The starting design was a 113-residue nanobody directed against a type II toxin-antitoxin system RelE/ParE family toxin from Enterobacterales.

Target sequence: MRMDNLLRLFVEWSYNKERKKSGITDFQLRQLVVELLADPKDGSLGGGVYKKRVALQAGTRGGARTIIIYHQGDRVYFLDGWEKKDVPKSGPEIPPNVLNFYKLQSRMFKSKTENQIKTDLENKVYIEMAKAEVEKKYD

Starting nanobody: QVQLVESGGGLVQPGRSLRLSCAASGYEREIAHMAWYRQAPGKQRELVASIMSRGSTIYADSVKGRFTISRDNGKNTVYLQMNSLKPEDTAVYYCNVIRFNYWGQGTQVTVSS

A model of the two together, with the target as the first chain:
């Protein structure tokens, strides 16, 4: 097993509070990583930005959406999310300026040094979850 | 109903300062990410600065070192301190909440001798 087979997982501070309030568990976030790696085209918005669906606890129709920043071989950043029921009925779910914001965050996150990550964690810009294994064993 | 109200715009001479405020109301949840945009006559609306829930910021190159975005205790108010104003900063300035893309009505900033 190579040491670089473990992906570091980061969750934006405010989203971490909201996803927990919606009942989205650490396990579910790790499952989104598994889905992302298994089908990299699904949910891709370009620039290392992905929109993935996550099921909510019983009775919540439409589930939730999570915005993920991921570049192949790099760390994963859960940046934003919402429950489907809260999406406004008019206009695109992710307008162009919002997508541009996510892409800017993607470029910034990709370029962060380890010292910058340490500083961000100390300042609680995001939290770090337990790592996820990326290498799958195929039968 | 989510509402965003900008204030603090006005007419000022080059080299002076203004401070814009944006108060958000009608949210049931904490507002995470906010931004200031501006639109000059005949131009597209452009990002000026953005701030994440815990203070991570981005600035347009044209305003770096002169403008500072901040927020009050991570609450529903965001500010834009604009120092060393130039005529090219003349625009309507809009507050934006990133999630679901809510916008205020805008506040006019005019920098002229």
């Amino acid at each position: 097993m190579r040491m670089d087979n473990l992906l570091r997982l980061f969750v934006e501070w405010s989203y971490n509070k909201e996803r927990k309030k919606s009942g989205i568990t650490d396990f579910q976030l790790r499952q989104l990583v598994v889905e992302l790696l298994a089908d990299p085209k699904d949910g891709s918005l370009g620039g290392g930005v992905y929109k993935k669906r996550v099921a909510l606890q019983a009775g919540t129709r439409g589930g939730a959406r999570t915005i993920i920043i991921y570049h192949q071989g790099d760390r994963v950043y859960f940046l934003d999310g919402w429950e489907k029921k809260d999406v406004p009925k008019s206009g695109p779910e992710i307008p162009p300026n919002v997508l541009n914001f996510y892409k800017l965050q993607s470029r910034m996150f990709k370029s962060k040094t380890e010292n910058q990550i340490k500083t961000d964690l100390e300042n609680k810009v995001y939290i770090e979850m337990a790592k996820a294994e990326v290498e799958k064993k195929y039968d | 109903q989510v509402q965003l109200v900008e204030s603090g715009g006005g007419l000022v001479q080059p080299g002076r300062s203004l401070r814009l405020s944006c108060a958000a109301s009608g949210y049931e949840r904490e507002i995470a990410h906010m931004a200031w945009y501006r639109q000059a006559p005949g131009k597209q609306r452009e990002l000026v600065a953005s701030i994440m829930s815990r203070g991570s910021t981005i600035y347009a190159d044209s305003v770096k070192g002169r403008f500072t975005i901040s927020r009050d205790n991570g609450k529903n108010t965001v500010y834009l301190q604009m120092n060393s104003l130039k005529p090219e900063d003349t625009a309507v300035y809009y507050c934006n909440v990133i999630r679901f893309n809510y916008w205020g009505q805008g506040t006019q900033v005019t920098v002229s001798s």

The nanobody sat on a largely helical surface. Its CDR1 formed salt bridges with target K17, E83 and D86, CDR2 spread from target E12 and W13 to L104 and M108, and CDR3 covered target W82, V98 and F101. All structures and binding effects described here were inferred by computation, not observed experimentally. Numbering is sequential along each chain, and residues belong to the nanobody unless marked as the target's. Each variant was compared with the template, the best design up to that point.

The first variant, I98F, replaced a CDR3 isoleucine that packed against target V98 and F101. Computed binding went down sharply. The phenylalanine reached the same two residues, but H33 lost target E12, S50 lost target F101, and R29 lost its salt bridge to target D86. The larger ring probably disturbed the fit of its neighbours.

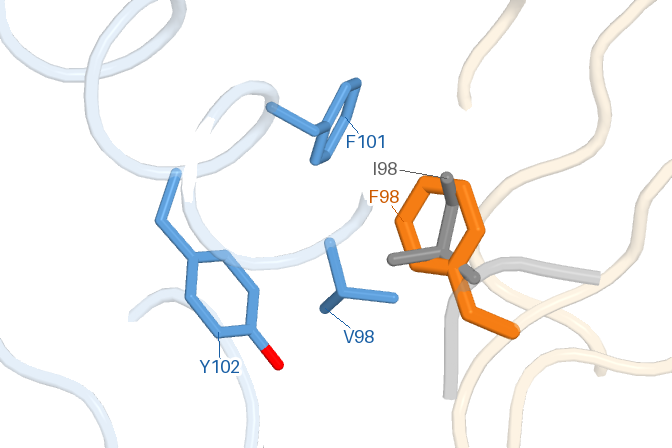
I98F beside target V98, F101 and Y102, with the old side chain in gray, the new one in orange and target residues in blue. These views use one predicted model apiece and draw its polar contacts as dashes; the text counts only contacts that most of the models share.

N101M removed a CDR3 amide that hydrogen-bonded to target N97 and lay against target P95 and V98. The result was a large drop in computed binding. Methionine retained only the contact with target P95, suggesting that a longer, nonpolar chain could not replace asparagine's combination of close fit and hydrogen bonding.

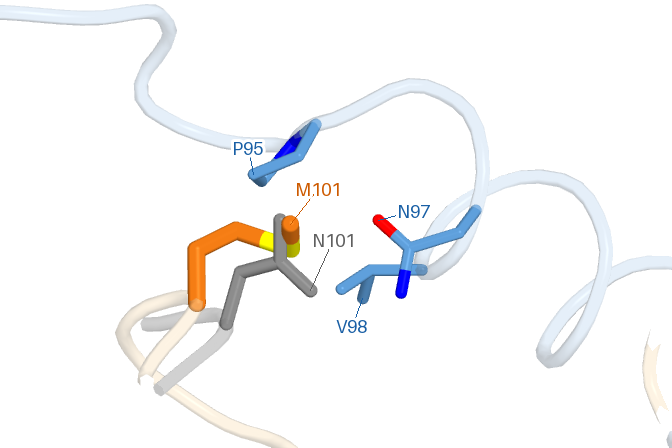
N101M with target P95, N97 and V98.

In CDR2, S56G altered a serine that only grazed target V125. Computed binding went up, and this variant became the template. The glycine backbone hydrogen-bonded to target Q105, while R29 gained a salt bridge to target E18 and H33 reached target D80. Glycine's conformational freedom may have let the loop settle more comfortably.

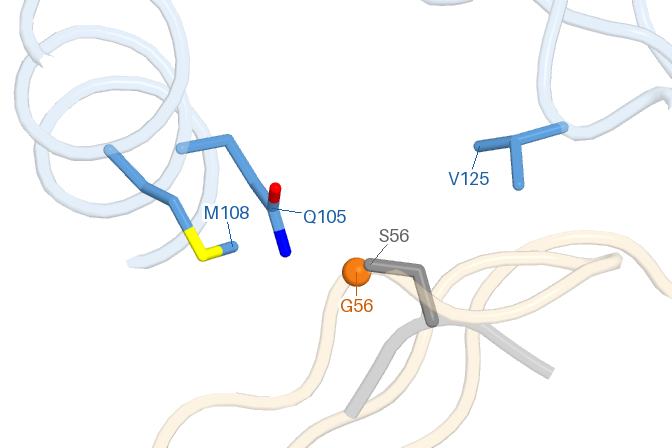
S56G with target Q105, M108 and V125.

The next variant combined I51P, I98A and F100Y. I51 had no persistent target contact, I98 touched target V98, F101 and Y102, and F100 rested on target W82, D86, V87 and P88. Computed binding went down steeply, and no reliable binding mode emerged. Proline may have distorted CDR2, alanine may have left a cavity, or the added hydroxyl may have fitted poorly.

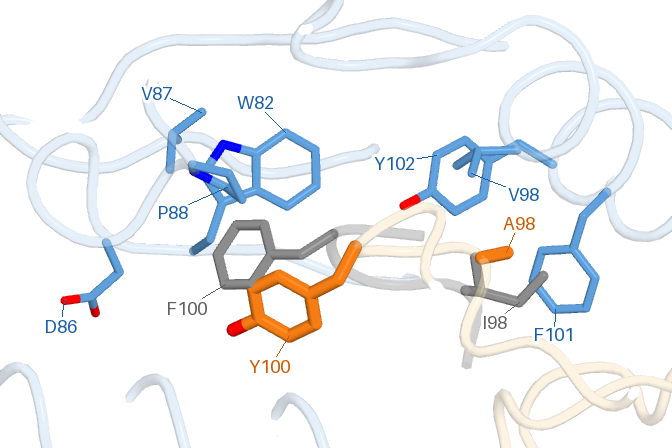
F100Y and I98A, with the designs superposed, near target W82, D86, V87, P88, V98 and F101.

M52W, R54L and F100R were made together. In CDR2, M52 lay against target Y77 and Q105 and R54 against target W13 and K124, while F100 covered the patch around target W82. Computed binding fell far below the template's, and the nanobody could not be placed with confidence. A charge facing that mostly nonpolar patch was one plausible cause, and the bulk of tryptophan another.

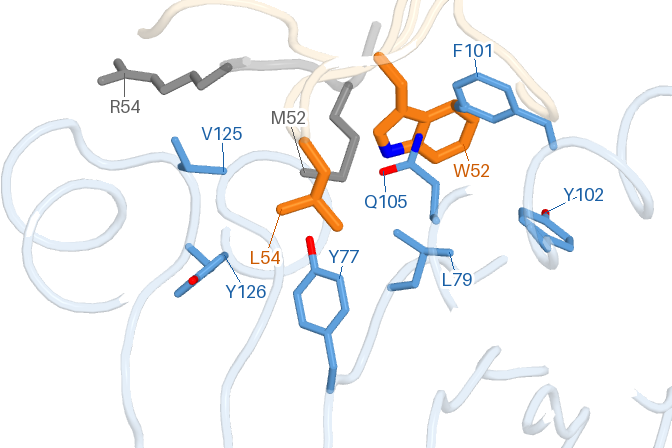
M52W and R54L, shown with target Y77, L79, F101, Q105 and V125.

E30D shortened a CDR1 glutamate that both packed against target K17 and formed a salt bridge with it. Computed binding was essentially unchanged, and the template was kept. Aspartate preserved the salt bridge without the packing, so the charge appeared to matter more than the length.

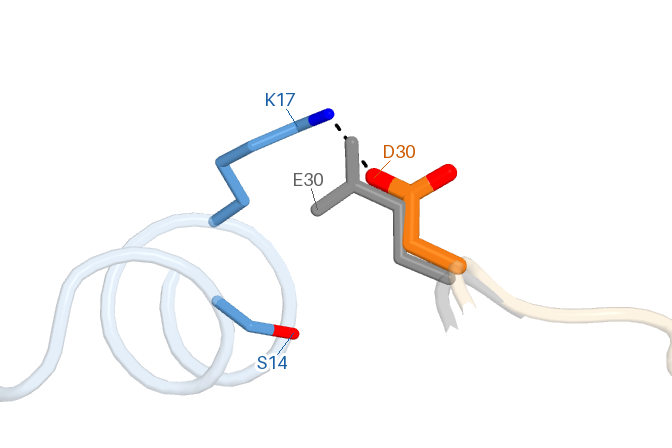
E30D with target S14 and K17.

Another variant carried R29K, S50V and I98Y. In CDR1, R29 paired with target E18 and D86 and lay near the like charge of target K85; S50 touched target F101, and I98 met target V98, F101 and Y102. Computed binding went down heavily, with no dependable pose. An aromatic ring at position 98 had already been unfavorable alone, although the other substitutions could also have contributed.

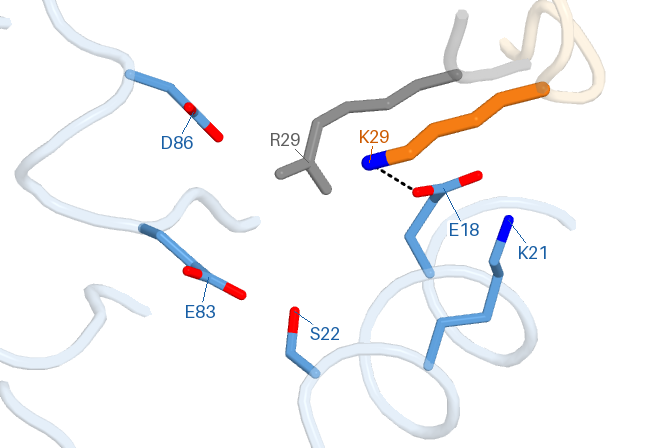
R29K with target E18, K21, S22, E83 and D86.

R99K exchanged a CDR3 arginine that formed salt bridges with target E18 and D80, hydrogen-bonded to the backbone of target G81 and packed on target W82. Computed binding held level, and arginine was retained. Lysine kept all these polar interactions but not the packing, implying that either positive side chain could serve this acidic site.

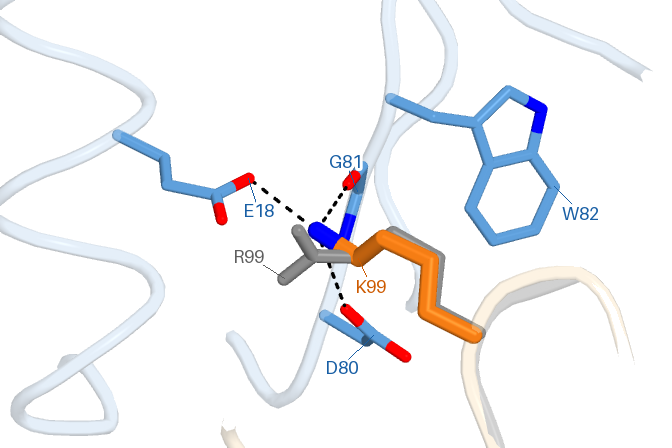
R99K with target E18, D80, G81 and W82.

A32G, M52L and I58Y were then introduced together. In CDR1, A32 only brushed target S14; in CDR2, M52 contacted target Y77 and Q105, and I58 lay on target L104, Q105 and M108. Computed binding went up, and all three substitutions entered the template. Y58 packed against target L104 and M108, L52 lightly touched several residues including target Y77 and F101, and G32 still made little contact. R29 gained a hydrogen bond to target S22, whereas the bonds from G56 to target Q105 and from R99 to target E18 disappeared. Tyrosine's broad ring may have suited the nonpolar helix face, but the contacts did not clearly explain the gain or single out one substitution.

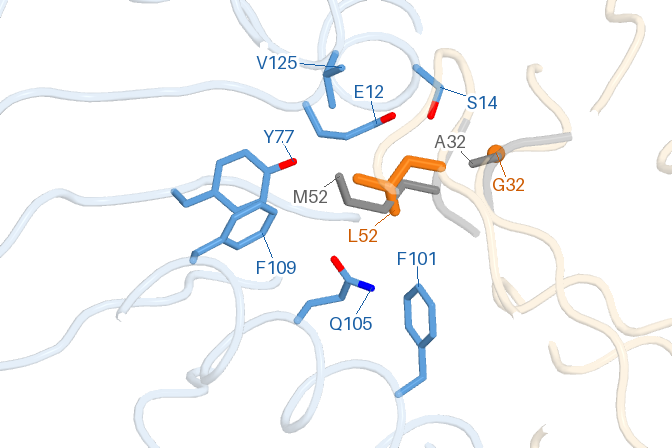
M52L and A32G with target E12, S14, Y77, F101, Q105 and V125.

G32P, R54S and N101D altered a glycine skimming target S14, the arginine on target W13 and K124, and the asparagine bonded to target N97. A large fall in computed binding followed, and the pose became uncertain. Proline could have strained CDR1, serine was probably too short to replace arginine's packing, and aspartate lacked the amide's hydrogen-bond donor.

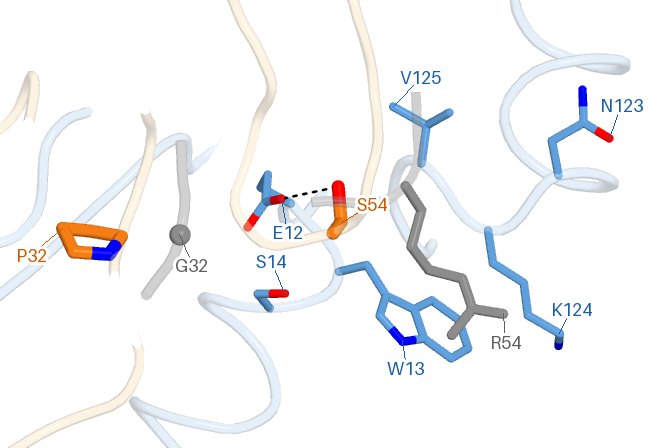
R54S and G32P with target W13, S14, K124 and V125.

S50F, R54L and F100M replaced residues that packed, respectively, on target F101, on target W13 and K124, and on the target W82 patch. Computed binding went down markedly, leaving no well-defined complex. Crowding at position 50 or the loss of either R54 or F100 could have been responsible.

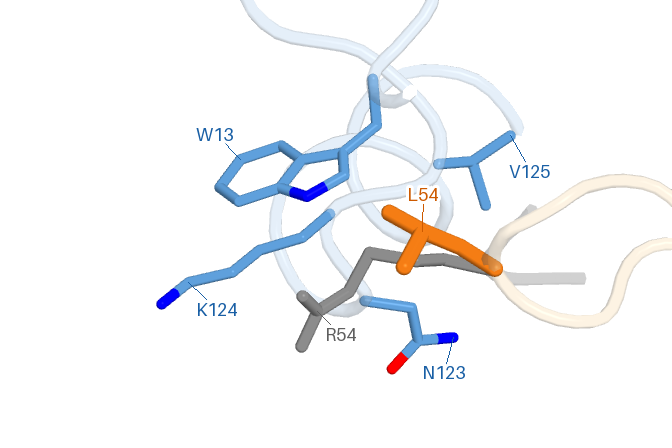
R54L with target W13, N123, K124 and V125.

R99K was tested on the current template, where the arginine contacted target D80, G81 and W82. Computed binding showed no real change, and the substitution was not adopted. Lysine again held the salt bridge to target D80 and the bond to the target G81 backbone, suggesting that packing on the tryptophan was dispensable here.

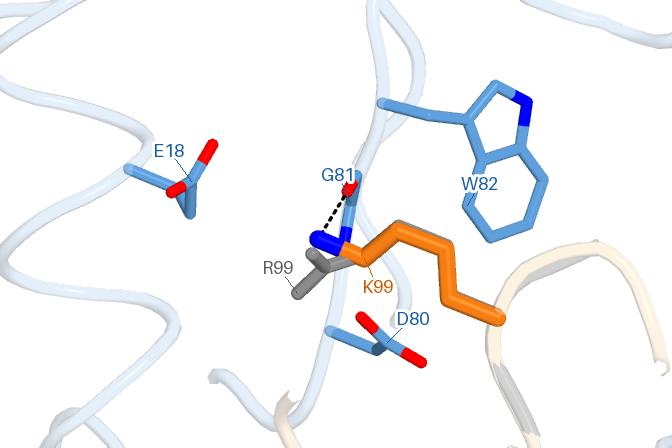
R99K in the current template, with target E18, D80, G81 and W82.

R29Y, I98W and R99Y placed aromatic rings at three sites. R29 had engaged target E18, S22 and E83, I98 had packed on target V98, F101 and Y102, and R99 had paired with target D80. Computed binding dropped steeply, and no trustworthy placement was found. The variant removed two positive charges facing acidic residues and enlarged position 98, either of which might have sufficed.

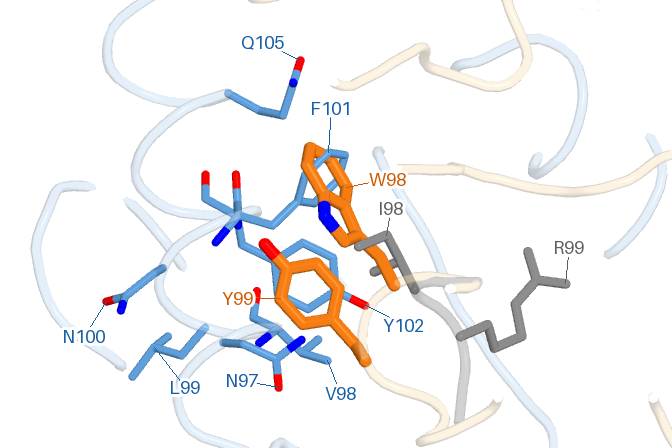
R99Y and I98W, with the designs superposed, near target N97, V98, F101 and Y102.

G56N added a side chain where glycine now made only a glancing contact with target V125. Computed binding stayed about the same, so glycine remained. Asparagine hydrogen-bonded to target K112 and D120 and packed on target V125, but these bonds may have merely replaced bonds to water. Like glycine, asparagine also tolerates unusual backbone angles, which may explain why both suited this loop.

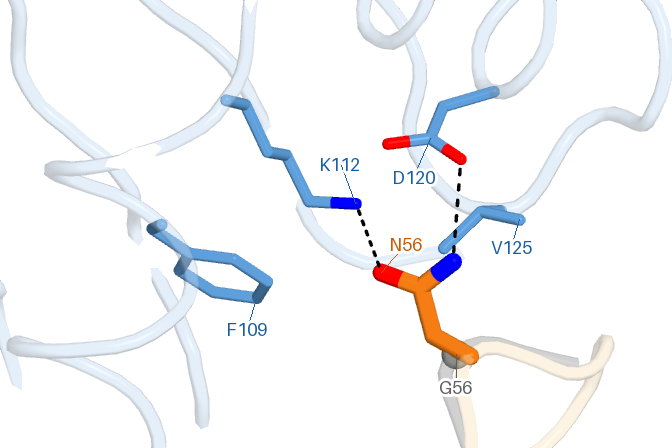
G56N with target F109, K112, D120 and V125.

S50K, L52H and S53W changed a cluster in CDR2. S50 touched target F101, L52 made only light contacts, and S53 hydrogen-bonded to target E12 and the backbone of target S14. Computed binding went down greatly, and the nanobody adopted a different pose. K50 paired with target E12, H52 bonded to target D80, and W53 moved to target W82, P95 and V98. The larger side chains probably could not fit the original arrangement, and their new contacts did not compensate.

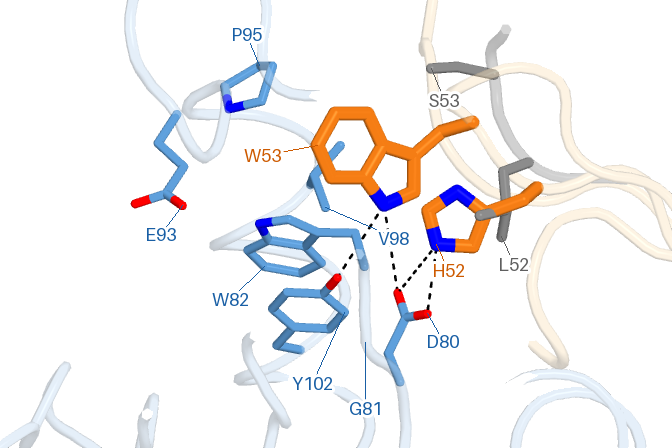
S53W and L52H, with the designs superposed, near target D80, W82, P95, V98 and Y102.

The best design overall carried A32G, M52L, S56G and I58Y. Its computed binding was far above that of the starting design, and its interface was predicted with confidence.

Final nanobody: QVQLVESGGGLVQPGRSLRLSCAASGYEREIGHMAWYRQAPGKQRELVASILSRGGTYYADSVKGRFTISRDNGKNTVYLQMNSLKPEDTAVYYCNVIRFNYWGQGTQVTVSS

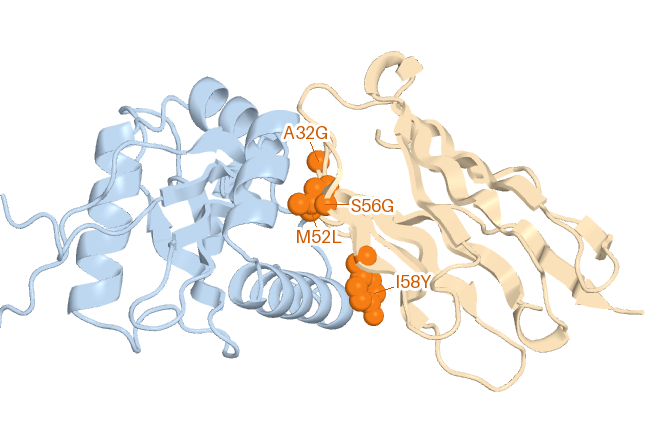
The final complex, with the target in pale blue, the nanobody in pale orange and side chains that differ from the start as orange spheres.

For this target, the predictions favored a closely fitted CDR3: isoleucine at 98 against target V98 and F101, arginine or lysine at 99 facing target D80, and asparagine at 101 bonding to target N97. In CDR1, either acidic residue at 30 suited target K17. In CDR2, glycine or asparagine suited position 56, and Y58 on target L104 and M108 was favored in combination with G32 and L52.

The predictions also supported keeping R29 beside target E18 and E83, small serines at 50 and 53, R54 on target W13, and F100 on the target W82 patch, although these were changed only in groups. H33 and framework Y37 contributed contacts but were never varied. The clearest substitutions to avoid were phenylalanine at 98 and methionine at 101. Combinations that introduced proline, added bulk at 50 or 98, or removed R54 or F100 were also consistently disfavored.